# Designing a minibinder for a HIT domain-containing protein

How can a small protein cover a surface that mixes oily rings with charged side chains? Burying nonpolar groups is generally favorable, while taking water away from a charge is costly unless a partner replaces it. This is the problem posed by a site on a HIT domain-containing protein from Verrucomicrobiota, approached here with a 69-residue minibinder.

Target sequence, possibly a single domain of the protein: MTPVGAEPIAKRNIFVNAHFRIEPCASCPIPGYLIVSPRVPVSSLAELSPDAQSALGATLVAATRAIEAVVHPQRVYCALFAEETRSVHFHLFPRSEWLLFSYSRAHPEDTEISGPRLMDWARRTFRKPITGMHSDETFEKIRTRLTSSMIAG

Starting binder: MSEEELRRKAKEFLEEFRGIPFLKSIYILDPNGDPVVIKKDMTLEEVLEKAKSDPDFRRALVSFLEFLE

Modelled complex:
């Protein structure tokens, strides 16, 4: 029997440290969209162990830096929702210019694009790997940078 | 993609891109996962010349234009 809190065997990670795993967003596999999850599942941010709490900031920062270095987005959004799975996980969403261009084509009437609206649109629109966007190659480069950063924790 | 088709699609993209005031550049990814950039102030001829001289840029541009279809 798999211990409670163990990562499912079928899941793919690009990086794992003592308290967190980092993986591509499977439901919206655009280049650089990462999910950061506690290795020990919790249903609330307040349930993180003290050691996980201490490691969280550094983990999110390292993942953000890797996204920025590889994808060059305008911003990386960090969001916690967890409504579907009820397990805490952080979305690191790349606000990339190609995505903004695509959104503007789809919604030319929307000239002041809000972050939440863009993210929701992207997640509804790009639910499968996009031919020609090279997400897999991008995730491999992000993995390499995370390994090189020697994330403790 | 033929050179004629590439010119037409790139022209349409650049005209659209210039009409979006909050964007100044677009980073896209080549087949190796490396970023290339298309800047708003590049002319069509500059984009096409770069595509002729830089195979990775050309592949990234073609893939992006096809995605926009």
């Amino acid at each position: 029997m798999t211990p409670v809190g163990a990562e499912p065997i079928a899941k793919r990670n690009i990086f794992v440290n003592a308290h967190f795993r980092i993986e591509p967003c499977a439901s919206c596999p655009i280049p650089g969209y990462l999910i950061v999850s506690p290795r020990v599942p919790v249903s609330s941010l307040a349930e993180l162990s003290p050691d996980a709490q201490s490691a969280l900031g550094a983990t999110l920062v390292a993942a953000t830096r890797a996204i920025e270095a590889v994808v060059h987005p305008q911003r990386v959004y960090c969001a916690l929702f967890a409504e579907e799975t009820r397990s805490v996980h952080f979305h690191l969403f790349p606000r990339s210019e190609w995505l903004l261009f695509s959104y503007s084509r789809a919604h030319p009437e929307d000239t002041e694009i809000s972050g939440p609206r863009l993210m929701d649109w992207a997640r509804r629109t790009f639910r499968k790997p996009i031919t020609g966007m090279h997400s897999d190659e991008t995730f491999e480069k992000i993995r390499t940078r995370l390994t090189s950063s020697m994330i403790a924790g | 993609m033929s050179e004629e088709e590439l010119r037409r699609k790139a022209k349409e993209f650049l005209e659209e891109f210039r009409g979006i005031p909050f964007l100044k550049s677009i980073y896209i990814l080549d087949p190796n996962g490396d970023p290339v950039v298309i800047k708003k102030d590049m002319t069509l001829e500059e984009v096409l010349e770069k595509a002729k001289s830089d195979p990775d840029f050309r592949r990234a541009l073609v893939s992006f234009l096809e995605f926009l279809e």

All structures and outcomes here come from computation, and none has been measured in a laboratory. Each design makes one swap in the incumbent, the best binder so far, and is compared with it. Swaps are always in the binder, and the residues it touches are the target's.

## F64L

Binder F64, in the third helix, rests against target W98. What happens when leucine replaces it?

Prediction: The swap is predicted to diminish binding sharply, so the starting binder remains the incumbent. L64 holds no steady contact with the target, although binder D30 gains a backbone hydrogen bond to H134. Leucine probably lacks the reach and flat face needed to meet the tryptophan.

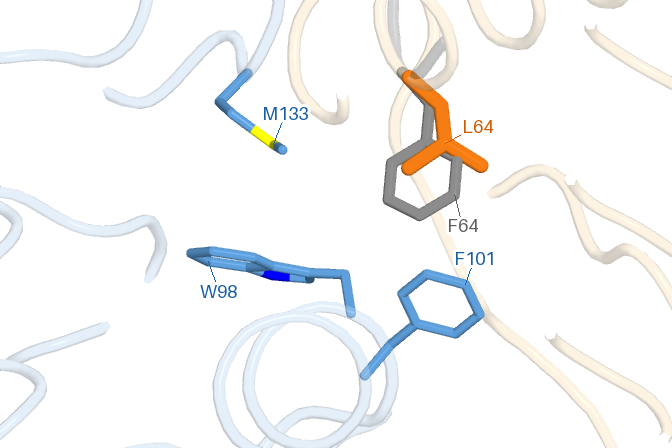
F64L near target W98, F101 and M133, with the old side chain in gray, the new one in orange and target residues in blue. Throughout, dashed lines are the polar contacts of just the one model drawn; the description keeps to bonds found in a majority of the models.

## L23R

Binder L23 lies in a loop, against target E97, L100 and F101. How does arginine fare there?

Prediction: This design is predicted to bind far worse, and no reliable bound arrangement emerges. Arginine could in principle pair with E97, but crowding a long, charged group against L100 and F101 likely costs too much.

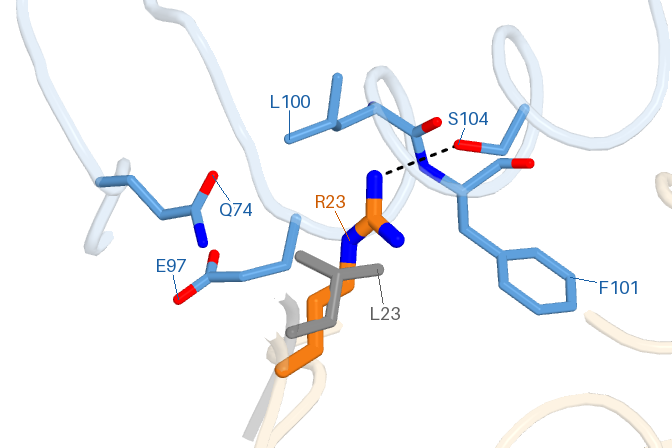
L23R with target Q74, E97, L100, F101 and S104.

## L23D

What if the same leucine, touching target E97, L100 and F101, becomes aspartate?

Prediction: Again the design is predicted to bind much worse, and the binder cannot be placed with confidence. Aspartate offers little nonpolar surface and would bring a negative charge close to E97, both plausible penalties.

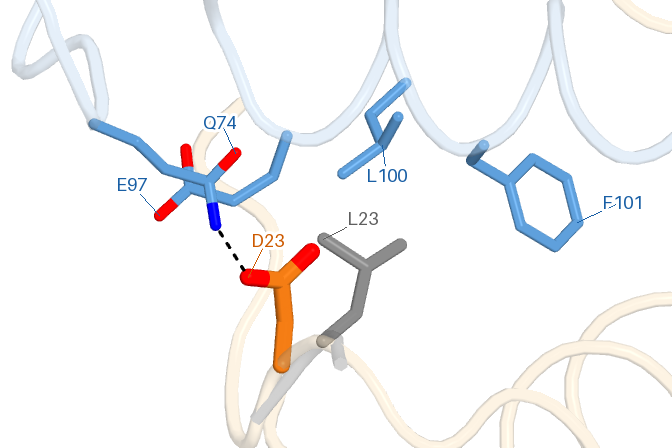
L23D with target Q74, E97, L100 and F101.

## F22L

The neighboring loop residue, binder F22, lies against target L100 and I113. What does leucine do in its place?

Prediction: It is predicted to diminish binding. L22 keeps I113 but loses L100. Elsewhere, binder L29 loses T138, while binder D30 gains a backbone hydrogen bond to H134. The smaller side chain may cover this nonpolar patch less fully than a ring.

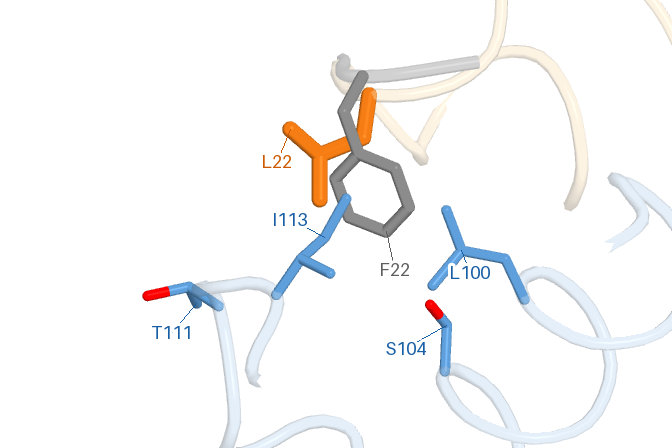
F22L with target L100, S104, T111 and I113.

## E16P

Binder E16, in the first helix, leans on target F101 and R105 and forms a salt bridge with the arginine. What follows from a swap to proline?

Prediction: The design is predicted to bind far worse, with no dependable placement on the target. Proline cannot make the salt bridge, and it lacks the backbone hydrogen that helices rely on. Either defect could contribute.

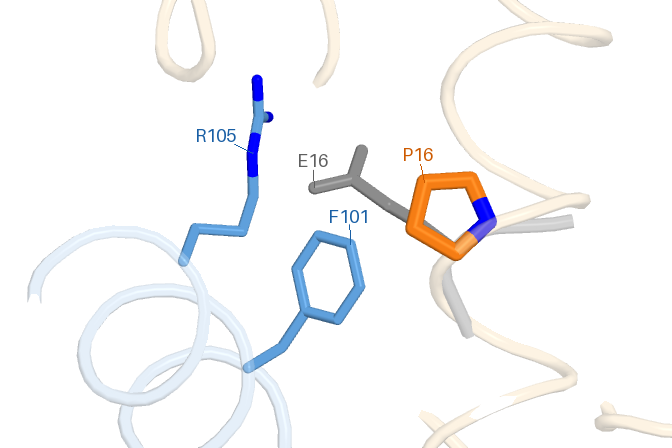
E16P with target F101 and R105.

## S25K

Binder S25, on the first strand, only grazes target E97. What does lysine change?

Prediction: Lysine is predicted to boost binding, and this design becomes the incumbent. K25 forms a salt bridge with E97. Its length and positive charge probably let it engage a carboxylate that serine could hardly reach.

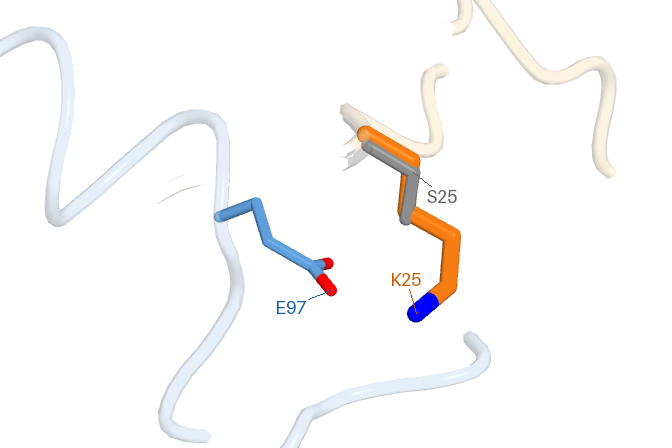
S25K with target E97.

## F17E

Binder F17, in the first helix, makes only glancing contact with target F101. How does glutamate do here?

Prediction: The design is predicted to bind much worse, and its position on the target becomes uncertain. So faint a contact does not explain the loss. The ring may support the binder's own core, where a charge would be disruptive.

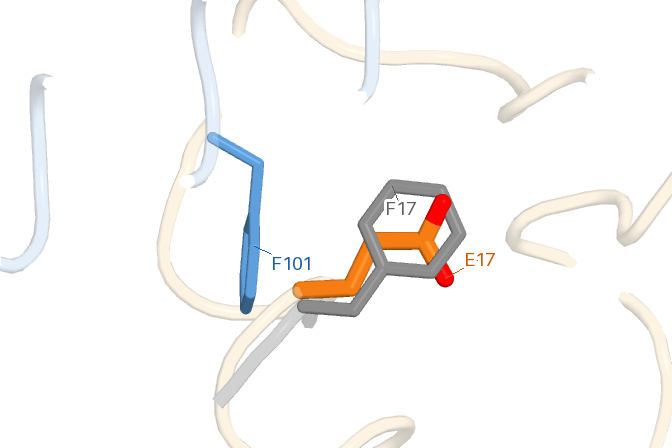
F17E with target F101.

## S63L

Binder S63, in the third helix, sits against target G132. What is the effect of leucine?

Prediction: The swap is predicted to diminish binding and is dropped. L63 still touches G132, and binder D30 picks up a backbone hydrogen bond to H134. The contacts give no clear cause, though a bulky group may fit awkwardly against this target loop.

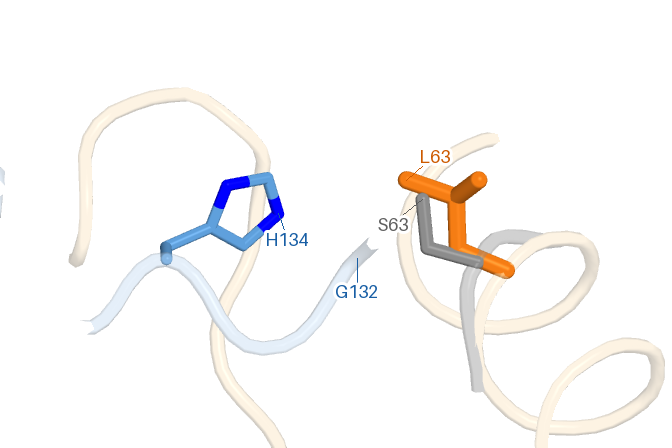
S63L with target G132 and H134.

## L23F

Binder L23 nestles against target E97, L100 and F101. What happens with phenylalanine, which is larger and also nonpolar?

Prediction: This design is predicted to bind worse, though the loss is less severe than with a charge here. F23 keeps the same partners, and binder F22 gains contact with T111. The position seems to prefer nonpolar character, with leucine's shape fitting better than a rigid ring.

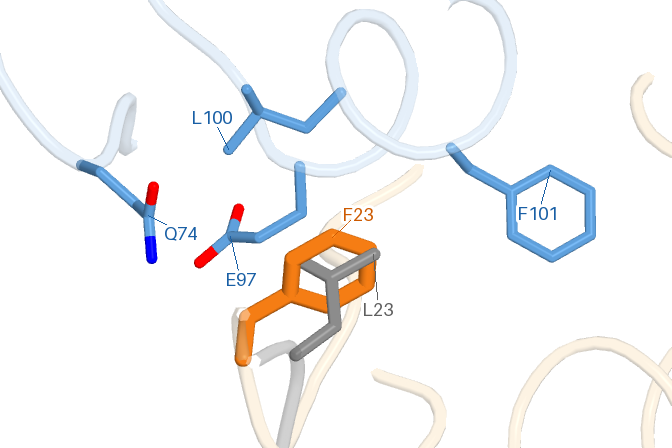
L23F with target Q74, E97, L100 and F101.

## E16K

Binder E16 touches target F101 and pairs with R105. What comes of reversing its charge with lysine?

Prediction: The reversal is predicted to diminish binding greatly. K16 still touches F101 but loses R105 altogether, while binder F22 regains a contact with L100 that the incumbent lacks. Lysine suits helices, so this result and the proline result together suggest that the negative charge facing R105 matters.

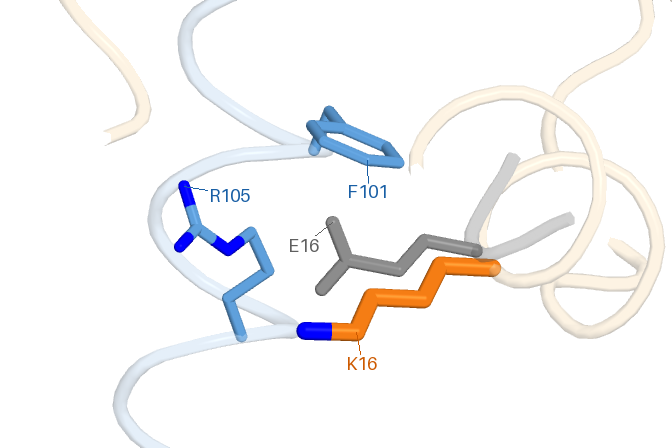
E16K with target F101 and R105.

## D34E

Binder D34, on the second strand, forms a salt bridge with target K141. How does the longer glutamate compare?

Prediction: The design is predicted to bind worse, so aspartate stays. E34 keeps the salt bridge and also packs against K141, which leaves the loss unexplained by contacts. One possibility is that the more flexible side chain costs more to hold in place.

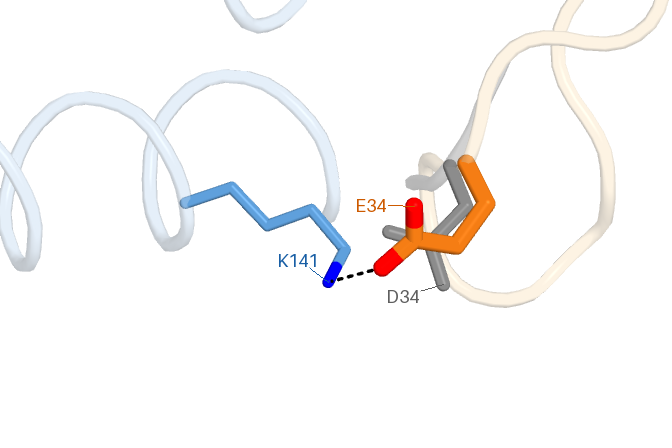
D34E with target K141.

## F64I

What happens when binder F64, which lies against target W98, becomes isoleucine?

Prediction: This swap is predicted to diminish binding steeply. I64 only brushes W98 and M133. Both leucine and isoleucine fall short here, suggesting that the position needs the size or aromatic face of phenylalanine as well as its oiliness.

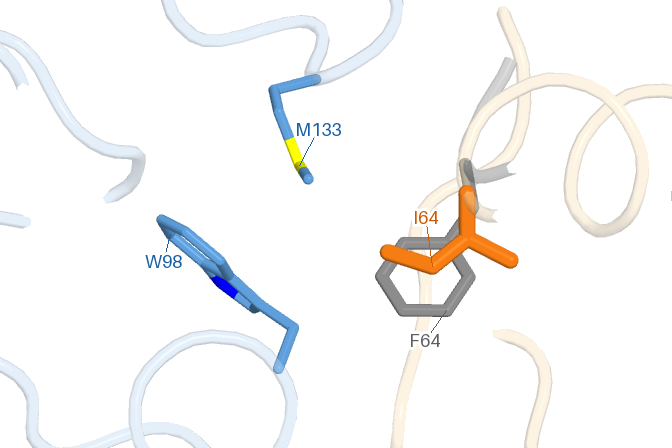
F64I with target W98 and M133.

## P31R

The binder's P31, in a loop, packs against target H134. How does arginine fare in its place?

Prediction: The design is predicted to bind worse. R31 makes only faint contact with H134 and E137, and forms no salt bridge. Proline's compact ring probably offers a better surface for the histidine, and may also steady the loop.

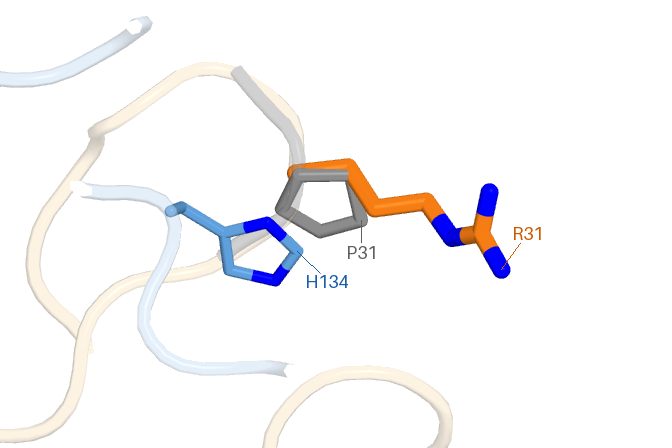
Binder P31R with target H134.

## L23K

Binder L23 touches the acidic target E97 as well as L100 and F101. What does lysine do there?

Prediction: Lysine is predicted to diminish binding drastically, leaving no trustworthy bound arrangement. As with arginine and aspartate, the likely cost is a charge in a largely nonpolar spot. E97 can pair with a lysine, but where that lysine sits appears decisive.

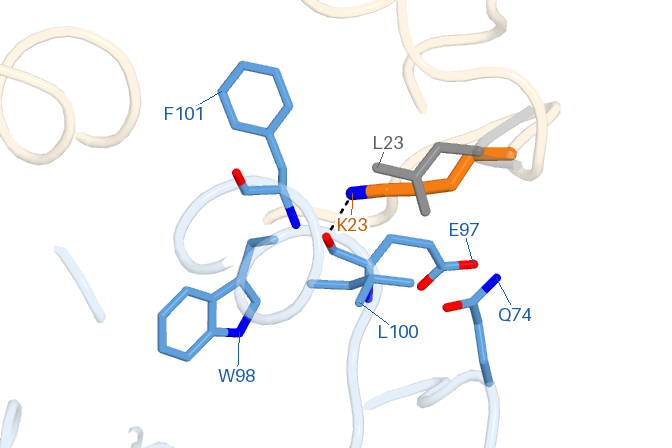
L23K with target Q74, E97, W98, L100 and F101.

## P35A

Binder P35, on the second strand, rests on target H72. What does alanine change?

Prediction: The design is predicted to bind better and becomes the incumbent, carrying both S25K and P35A. A35 still rests on H72, so the contacts do not account for the gain. Alanine restores a backbone hydrogen and removes proline's constraint, which may suit the strand.

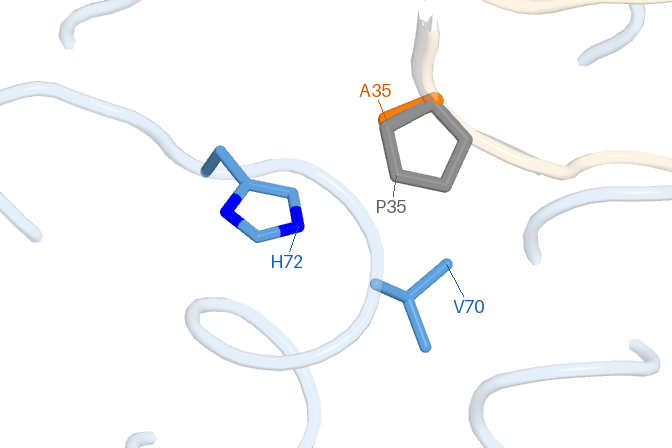
P35A with target V70 and H72.

## F22Y

In the incumbent, binder F22 packs against target I113. What happens when tyrosine adds a hydroxyl to the ring?

Prediction: Binding is predicted to stay about the same, and the incumbent is kept. Y22 touches T111 as well as I113. Taken with the leucine result, this suggests that the ring is the useful feature and that the hydroxyl is simply tolerated.

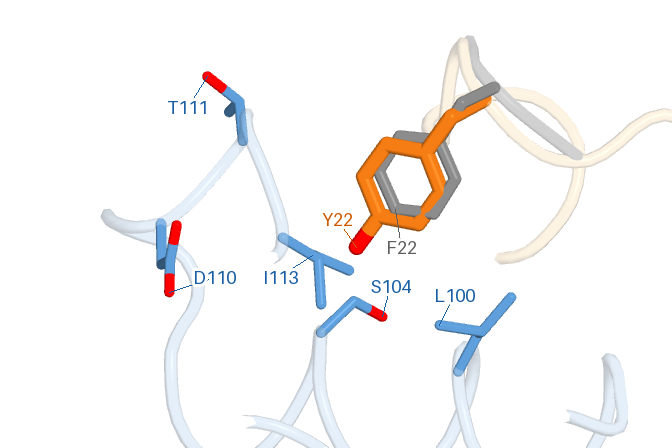
F22Y with target L100, S104, D110, T111 and I113.

## D30N

Binder D30, on the first strand, scarcely touches target H134. What follows from removing its charge with asparagine?

Prediction: Predicted binding is essentially unchanged, so the swap is not adopted. N30 makes the same faint contact. The charge probably contributes little at this margin of the interface.

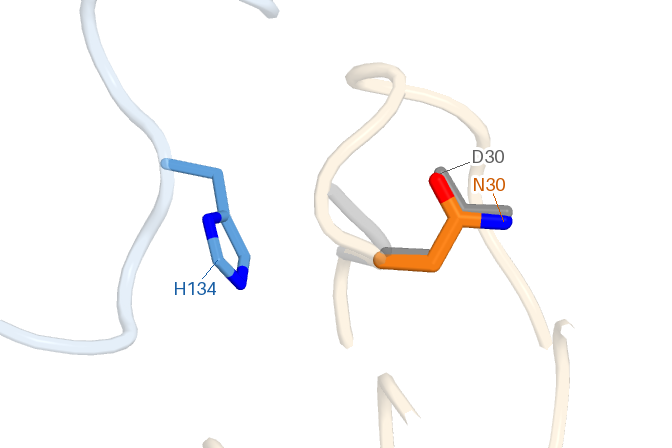
D30N with target H134.

## L29I

Binder L29, on the first strand, packs against the target's own P31 and T138. How does its isomer isoleucine compare?

Prediction: The design is predicted to bind about equally well, and the incumbent stands. I29 keeps T138 and trades target P31 for H134. The exchange seems to be roughly even, suggesting some freedom of shape here.

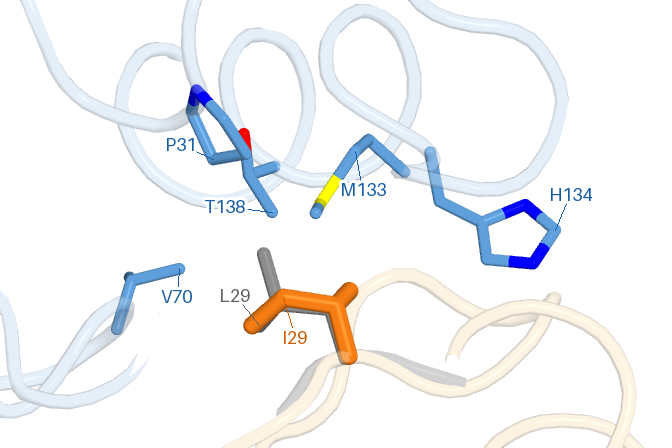
L29I with target P31, V70, M133, H134 and T138.

## The best design

The best design carries S25K and P35A. It is predicted to bind far better than the starting binder, and its interface is modelled with confidence.

Final sequence: MSEEELRRKAKEFLEEFRGIPFLKKIYILDPNGDAVVIKKDMTLEEVLEKAKSDPDFRRALVSFLEFLE

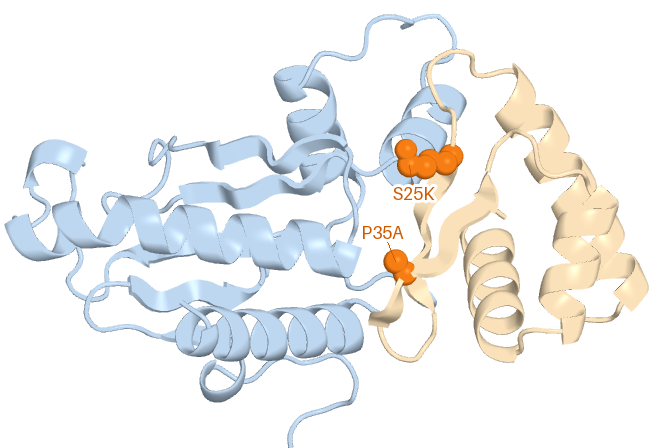
The whole final complex, with the target in pale blue, the binder in pale orange and the side chains that differ from the start as orange spheres.

## What does this target want from a binder?

The predictions favor a closely fitted nonpolar center over target W98, L100 and F101. Binder position 23 does best with leucine, position 64 with phenylalanine, and position 22 with an aromatic ring. Phenylalanine is also favored over glutamate at 17, perhaps for the binder's own fold. Binder F13, I20, I26, F67 and L68 also cover this region in the model, but their importance is untested.

Around that center, the predictions favor complementary charges: glutamate at 16 for target R105, lysine at 25 for E97, and aspartate at 34 for K141. They also prefer alanine to proline at 35, proline to arginine at 31, and serine to leucine at 63. Positions 29 and 30 tolerate the conservative swaps tried.

The changes to avoid, by these predictions, are above all a charge at 23, glutamate at 17, proline or lysine at 16, and a smaller aliphatic side chain at 64. An added contact is not enough to justify a swap, since several designs gain one and are still predicted to bind worse.